Student: The target is Protein S100 from Percomorphaceae.

Target sequence: MTQLESCMESLIVIFHQYAKDDGDKKTLTKKDLKKLLESELPNFLKAQNNPKTVDFIMNDLDSNKDDKLDFEEFLPLIAGISLACEKCYNASQRKGKK

Starting binder: SKKSYSKKDVKRLMKKIARIFNEALDDYDENGGTISPKTRLLIAELAETFAELLEAIRAVEAAN

Backbone model:
Amino acid sequence: MTQLESCMESLIVIFHQYAKDDGDKKTLTKKDLKKLLESELPNFLKAQNNPKTVDFIMNDLDSNKDDKLDFEEFLPLIAGISLACEKCYNASQRKGKK
Amino acid sequence: SKKSYSKKDVKRLMKKIARIFNEALDDYDENGGTISPKTRLLIAELAETFAELLEAIRAVEAAN
Repeated sequence: MTQLESCMESLIVIFHQYAKDDGDKKTLTKKDLKKLLESELPNFLKAQNNPKTVDFIMNDLDSNKDDKLDFEEFLPLIAGISLACEKCYNASQRKGKK
Repeated sequence: SKKSYSKKDVKRLMKKIARIFNEALDDYDENGGTISPKTRLLIAELAETFAELLEAIRAVEAAN
């Protein structure tokens, strides 16, 4: 199993864990998203340096305004974080060389 | 070879990932929170498709 496959497995486990708390096992409420971000991505939240970050994320991603995120609505956040982390890592490595 | 990606490709890949992910999530839940052989195949497909999604997003951003 590749490292990326391990990441996908972890994503399934994590999403299921936080989505099941409110009885709708396939969506995240704003409360669920807050818990997920605080527990699994605390460094991402610190980098945003804004106490309303979760509210902004929820409002941006919740297309149908039902205060819940299914995985299709959640996915852009994960993709965006992945790319932002890659850009930050690459910039840090390049500045330390040449 | 390097592919040319558009916003339509990004949307297509996101929908594909969501479909596969939801199928894996259903199987994971139905198996009492364990990873079945079916879910492992779905995870392999997820990984491949997610990598393509990131390439597509990167390409669209570079073109704009």

Tutor: All the structures and outcomes here come from computation, with nothing measured in the lab.

Student: What does Thr49→Asn do? The binder's Thr49, in helix 2, has no lasting contact with the target.

Tutor: It outperforms the start in silico and becomes the running best. Asn49 makes no lasting contact either, so the contacts don't explain the gain.

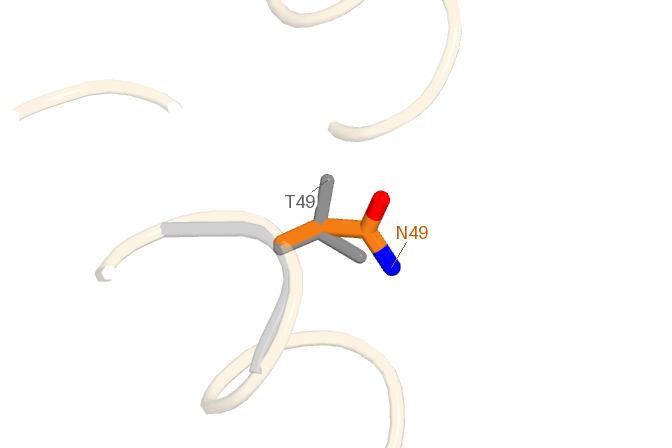
Thr49→Asn, with the old side chain gray and the new one orange; target residues, blue in these close-ups, are too distant to appear. Dashes in these pictures mark polar contacts in a single prediction; only those that persist from model to model count as bonds in the text.

Student: How about Asn22→Lys + Leu46→Ala + Leu54→Phe? Asn22 grazes the target's Lys26 and Phe71, Leu46 rests on its Met8, and Leu54 on its Ala79, Ser82 and Leu83.

Tutor: This candidate badly underperforms the running best in silico, and its position on the target is uncertain. Lost nonpolar contact at 46, crowding at 54 or repulsion from the target's Lys26 could each contribute.

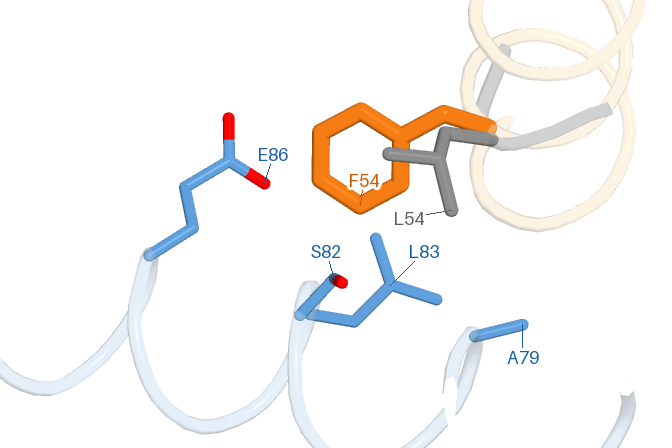
Leu54→Phe beside target Ala79, Ser82, Leu83 and Glu86.

Student: And Asp26→Asn + Ile43→Thr + Arg58→Tyr? Asp26 and Arg58 form salt bridges with the target's Lys26 and Glu86, while Ile43 lies against its Glu5, Glu9 and Ile12.

Tutor: It underperforms in silico. Asn26 hydrogen-bonds to the target's Lys26, Thr43 meets its Met8 and Glu9, and Tyr58 loses steady contact. The binder's Arg40 gains a salt bridge to Glu9, but that perhaps cannot offset two lost bridges and the lost Ile12 contact.

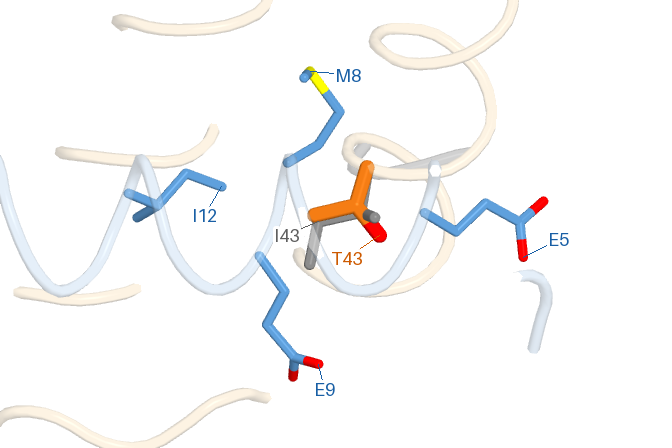
Ile43→Thr among target Glu5, Met8, Glu9 and Ile12.

Student: What about Ile43→Lys alone, beside those same target residues, Glu5, Glu9 and Ile12?

Tutor: In silico it underperforms by a wide margin, with no reliable placement. Nearby glutamates make lysine look attractive, but this position probably needs nonpolar bulk to cover the target's Ile12, which the smaller threonine also fails to reach.

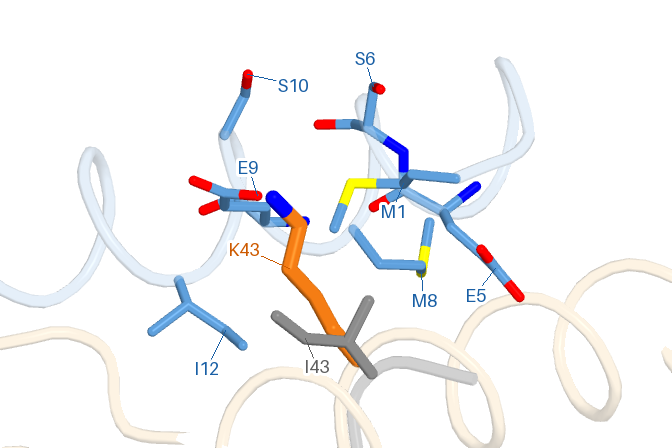
Ile43→Lys with target residues including Glu5, Met8, Glu9 and Ile12.

Student: Take Tyr28→Ser + Ala47→Ile + Phe50→His. Tyr28 covers the target's Ile12, Val13 and His16, Ala47 its Leu4 and Glu5, and Phe50 its Met8, Leu75 and Ile78.

Tutor: The candidate heavily underperforms in silico and finds no convincing fit. Serine removes a broad ring, isoleucine may crowd a snug site, and histidine brings polarity to a greasy patch. Their effects can't be separated.

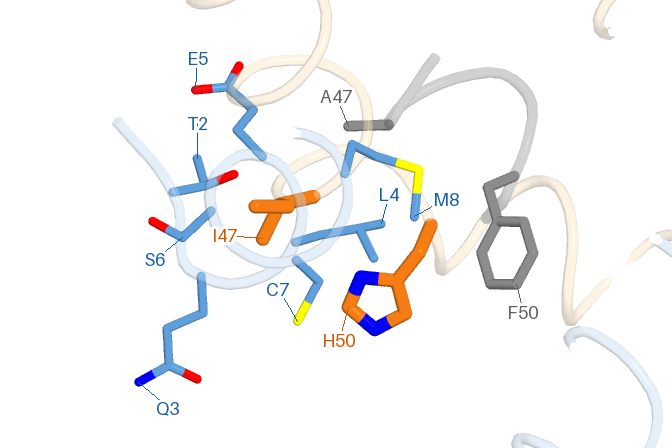
Phe50→His and Ala47→Ile near target Leu4, Glu5 and Met8.

Student: Suppose the only mutation is Phe50→Ile, where the ring meets the target's Met8, Leu75 and Ile78.

Tutor: That underperforms severely in silico, leaving the binding arrangement unresolved. Being hydrophobic is apparently not enough: a short, branched side chain probably can't span this patch as a ring does.

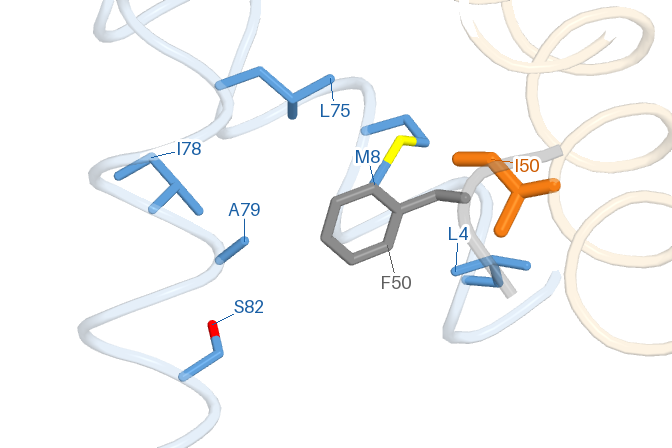
Phe50→Ile amid target Met8, Leu75, Ile78 and their neighbors.

Student: How does Leu25→Glu + Ala47→Trp + Ile57→Val fare? Leu25 touches the target's Phe15 and His16, Ala47 its Leu4 and Glu5, and Ile57 its Leu83.

Tutor: It greatly underperforms in silico, without a trustworthy complex. A charge against the target's Phe15, a huge ring in alanine's place and a shorter reach toward Leu83 are all plausible causes.

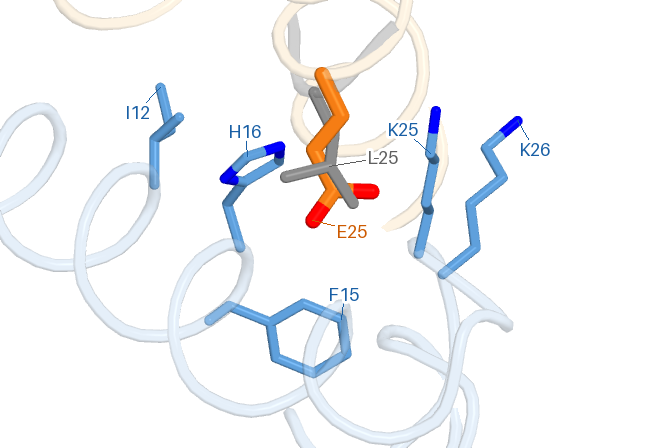
Leu25→Glu near target Ile12, Phe15, His16 and Lys26.

Student: What of Arg19→Lys + Glu30→Lys + Ala59→Ser? None of these binder residues steadily touches the target.

Tutor: The candidate is level with the running best in silico, so it isn't kept. The replacements also stay off the target, which likely explains why even a charge reversal is tolerated.

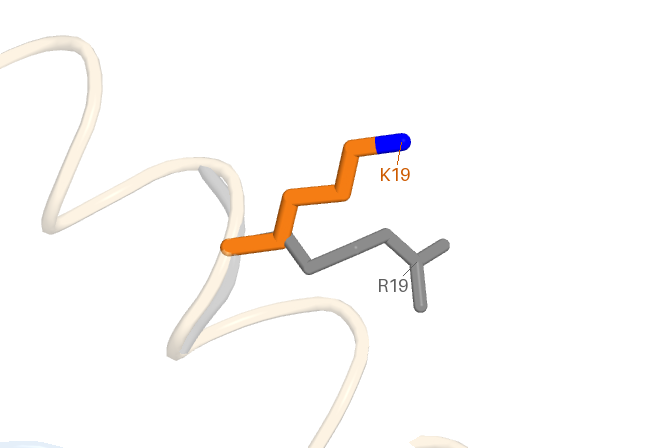
Arg19→Lys, with no target residue near enough to draw.

Student: And Ala51→Leu, where the alanine just brushes the target's Leu4?

Tutor: There is no real change in silico. Leucine also only brushes Leu4, suggesting an edge position where extra bulk adds little.

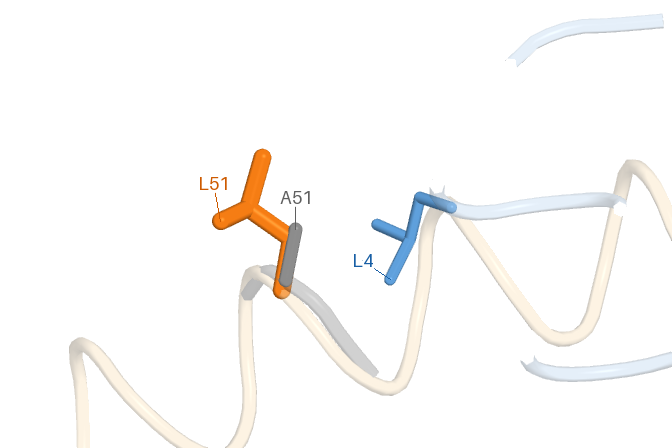
Ala51→Leu beside target Leu4.

Student: Lys15 in helix 1 forms a salt bridge with the target's Glu72. What happens with Lys15→Arg?

Tutor: It performs about equally in silico and isn't adopted. Arg15 makes only glancing contact with Glu72, so that bridge seems to contribute little.

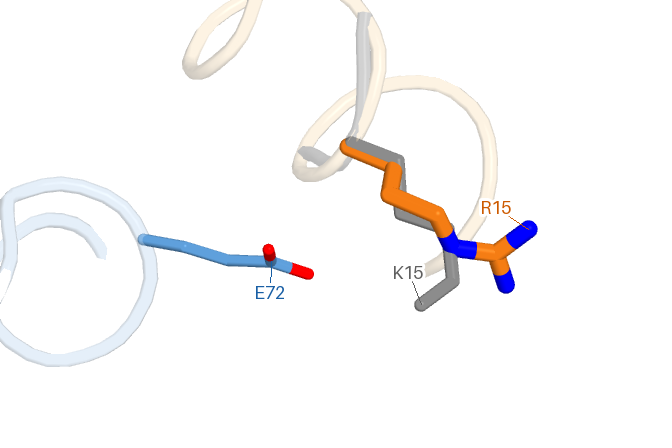
Lys15→Arg beside target Glu72.

Student: What about Phe21→Leu? The binder's Phe21 nestles among the target's Leu11, Ile12, Phe15 and Phe71.

Tutor: The candidate underperforms drastically in silico, and its docking is uncertain. Leucine probably underfills this hydrophobic pocket and gives up ring-to-ring contact with the two phenylalanines.

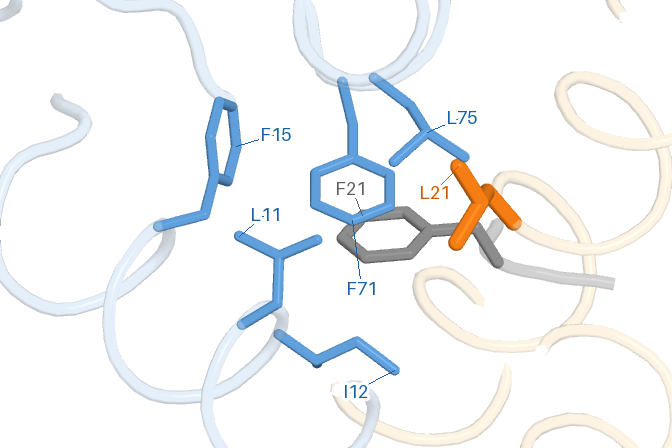
Phe21→Leu among target Leu11, Ile12, Phe15, Phe71 and Leu75.

Student: Consider Asn22→Tyr + Phe50→Tyr + Arg58→Tyr. Asn22 skims the target's Lys26 and Phe71, Phe50 covers its Met8, Leu75 and Ile78, and Arg58 touches its Leu83 and pairs with Glu86.

Tutor: In silico it roughly ties, so the running best stands. Tyr22 lies against the target's Lys26 and Phe71 and hydrogen-bonds to their backbone. Tyr50 keeps the old contacts, adds Leu4 and Ala79, and hydrogen-bonds to Ser82 and the Ile78 backbone. Tyr58 has no steady partner. Gains and losses may cancel, but position 50 appears to accept another large ring.

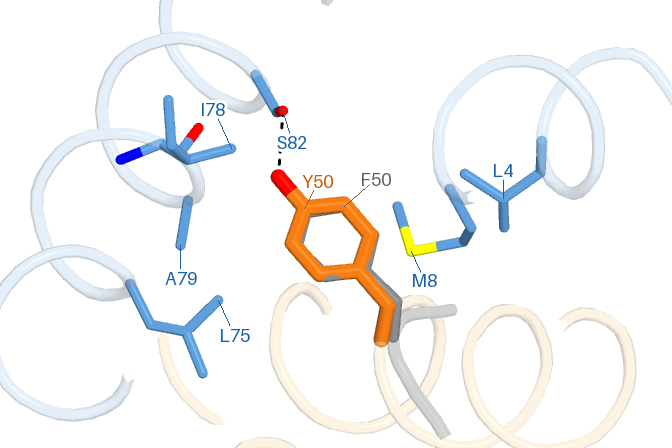
Phe50→Tyr with target Leu4, Met8, Leu75, Ile78, Ala79 and Ser82.

Student: And Ala18→Leu + Leu46→Asn + Leu54→Arg? Ala18 sits against the target's Glu72, Leu46 against its Met8, and Leu54 against its Ala79, Ser82 and Leu83.

Tutor: It underperforms sharply in silico, with no dependable binding geometry. Two nonpolar contacts turn polar or charged, and position 18 may lack room for leucine. No single mutation can be blamed.

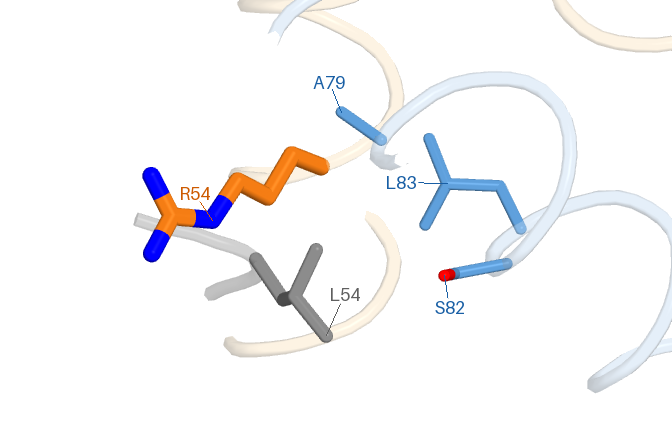
Leu54→Arg facing target Ala79, Ser82 and Leu83.

Student: What does Phe21→Val do in the target's pocket of Leu11, Ile12, Phe15 and Phe71?

Tutor: It too underperforms by far in silico, and can't be placed with confidence. Valine is smaller still than leucine, consistent with a pocket that needs filling.

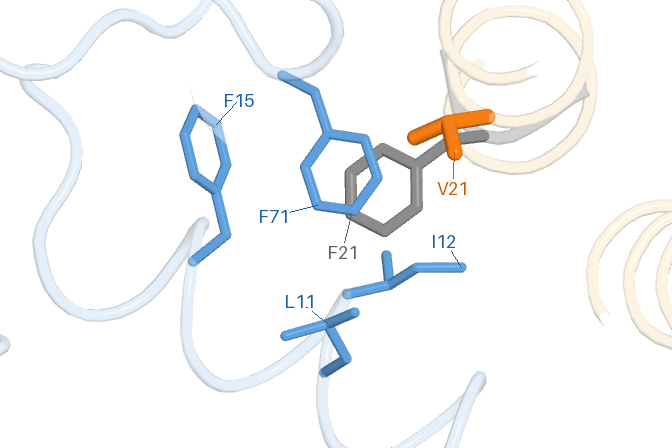
Phe21→Val among target Leu11, Ile12, Phe15 and Phe71.

Student: How about Met14→Tyr + Gly33→Ala + Ala44→Ser? Met14 lies on the target's Leu75 and Pro76, Gly33 in the loop has no steady contact, and Ala44 grazes the target's Glu5.

Tutor: This candidate outperforms the running best in silico and replaces it. Tyr14 keeps both contacts and adds the target's Ala79, Ala33 brushes its His16, and Ser44 hydrogen-bonds to its Glu5. The binder's Asp29 drops a salt bridge to the target's Lys25 and takes over Lys26 from Asp26, while the binder's Leu53 loses contact with Leu75. Broader coverage and the new hydrogen bond may both help, though no mutation is isolated.

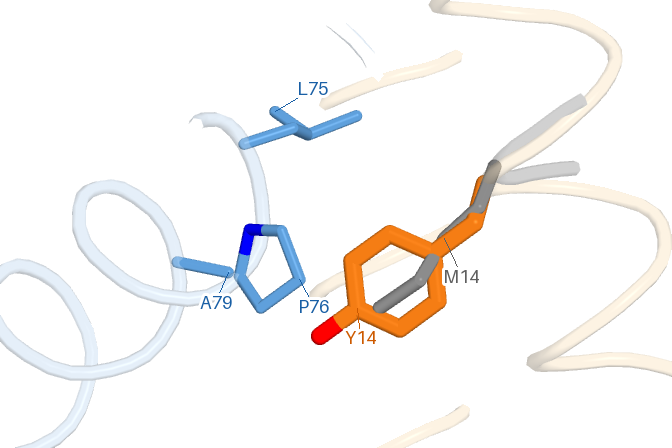
Met14→Tyr against target Leu75, Pro76 and Ala79.

Student: On this new background, what does Phe21→Leu do? The ring still meets the target's Leu11, Ile12, Phe15 and Phe71.

Tutor: Again it strongly underperforms in silico, with no credible pose. The gains elsewhere apparently can't make up for an underfilled pocket.

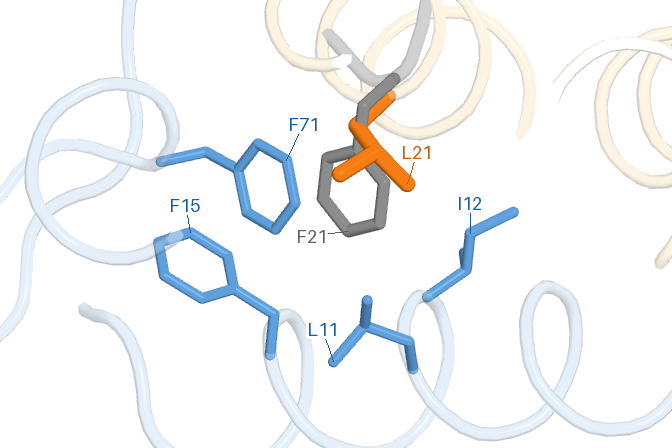
Phe21→Leu within target Leu11, Ile12, Phe15 and Phe71.

Student: And Ala18→Val + Ala24→Asp + Phe50→Ile? Ala18 touches the target's Glu72, Ala24 its Ile12, and Phe50 its Met8, Leu75 and Ile78.

Tutor: In silico the candidate underperforms markedly, and its placement is doubtful. Phe50→Ile is very costly alone on the earlier background, so it may suffice here. Aspartate against the target's Ile12 could add to the harm.

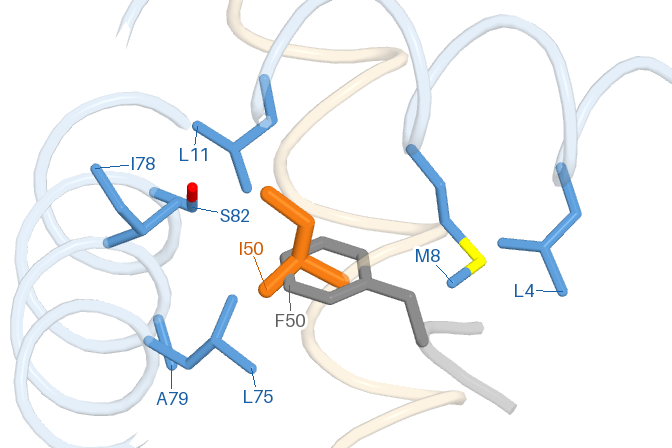
Phe50→Ile with target residues including Met8, Leu75 and Ile78.

Student: Which design is best overall?

Tutor: The one carrying Met14→Tyr + Gly33→Ala + Ala44→Ser + Thr49→Asn. It far outperforms the start in silico, with a confidently predicted interface.

Its sequence is: SKKSYSKKDVKRLYKKIARIFNEALDDYDENGATISPKTRLLISELAENFAELLEAIRAVEAAN

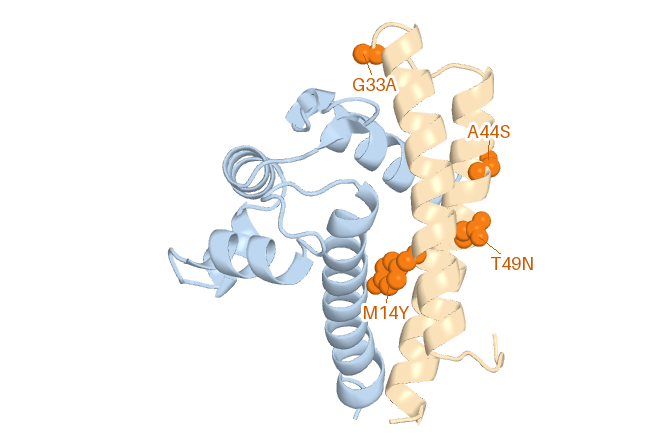
The final complex, with the target pale blue, the binder pale orange and side chains that differ from the start as orange spheres.

Student: So what does this target want from a binder?

Tutor: The predictions favor two large aromatic anchors: Phe21 in the target's pocket of Leu11, Ile12, Phe15 and Phe71, and Phe50, or possibly tyrosine, over its Met8, Leu75 and Ile78. They also favor nonpolar Ile43 against the target's Ile12.

Evidence from combined mutations is weaker. It supports keeping the binder's Leu25, Tyr28, Leu46, Leu54 and Ile57 for hydrophobic coverage, and alanines at 18, 24 and 47. The best design also has Tyr14 over the target's Leu75, Pro76 and Ala79, with Ser44, Asp29, Arg58 and Glu61 as polar partners for its Glu5, Lys26, Glu86 and Lys87.

The predictions argue against swapping either anchor for a smaller aliphatic side chain, or putting charge on the hydrophobic face, even with an opposite charge nearby.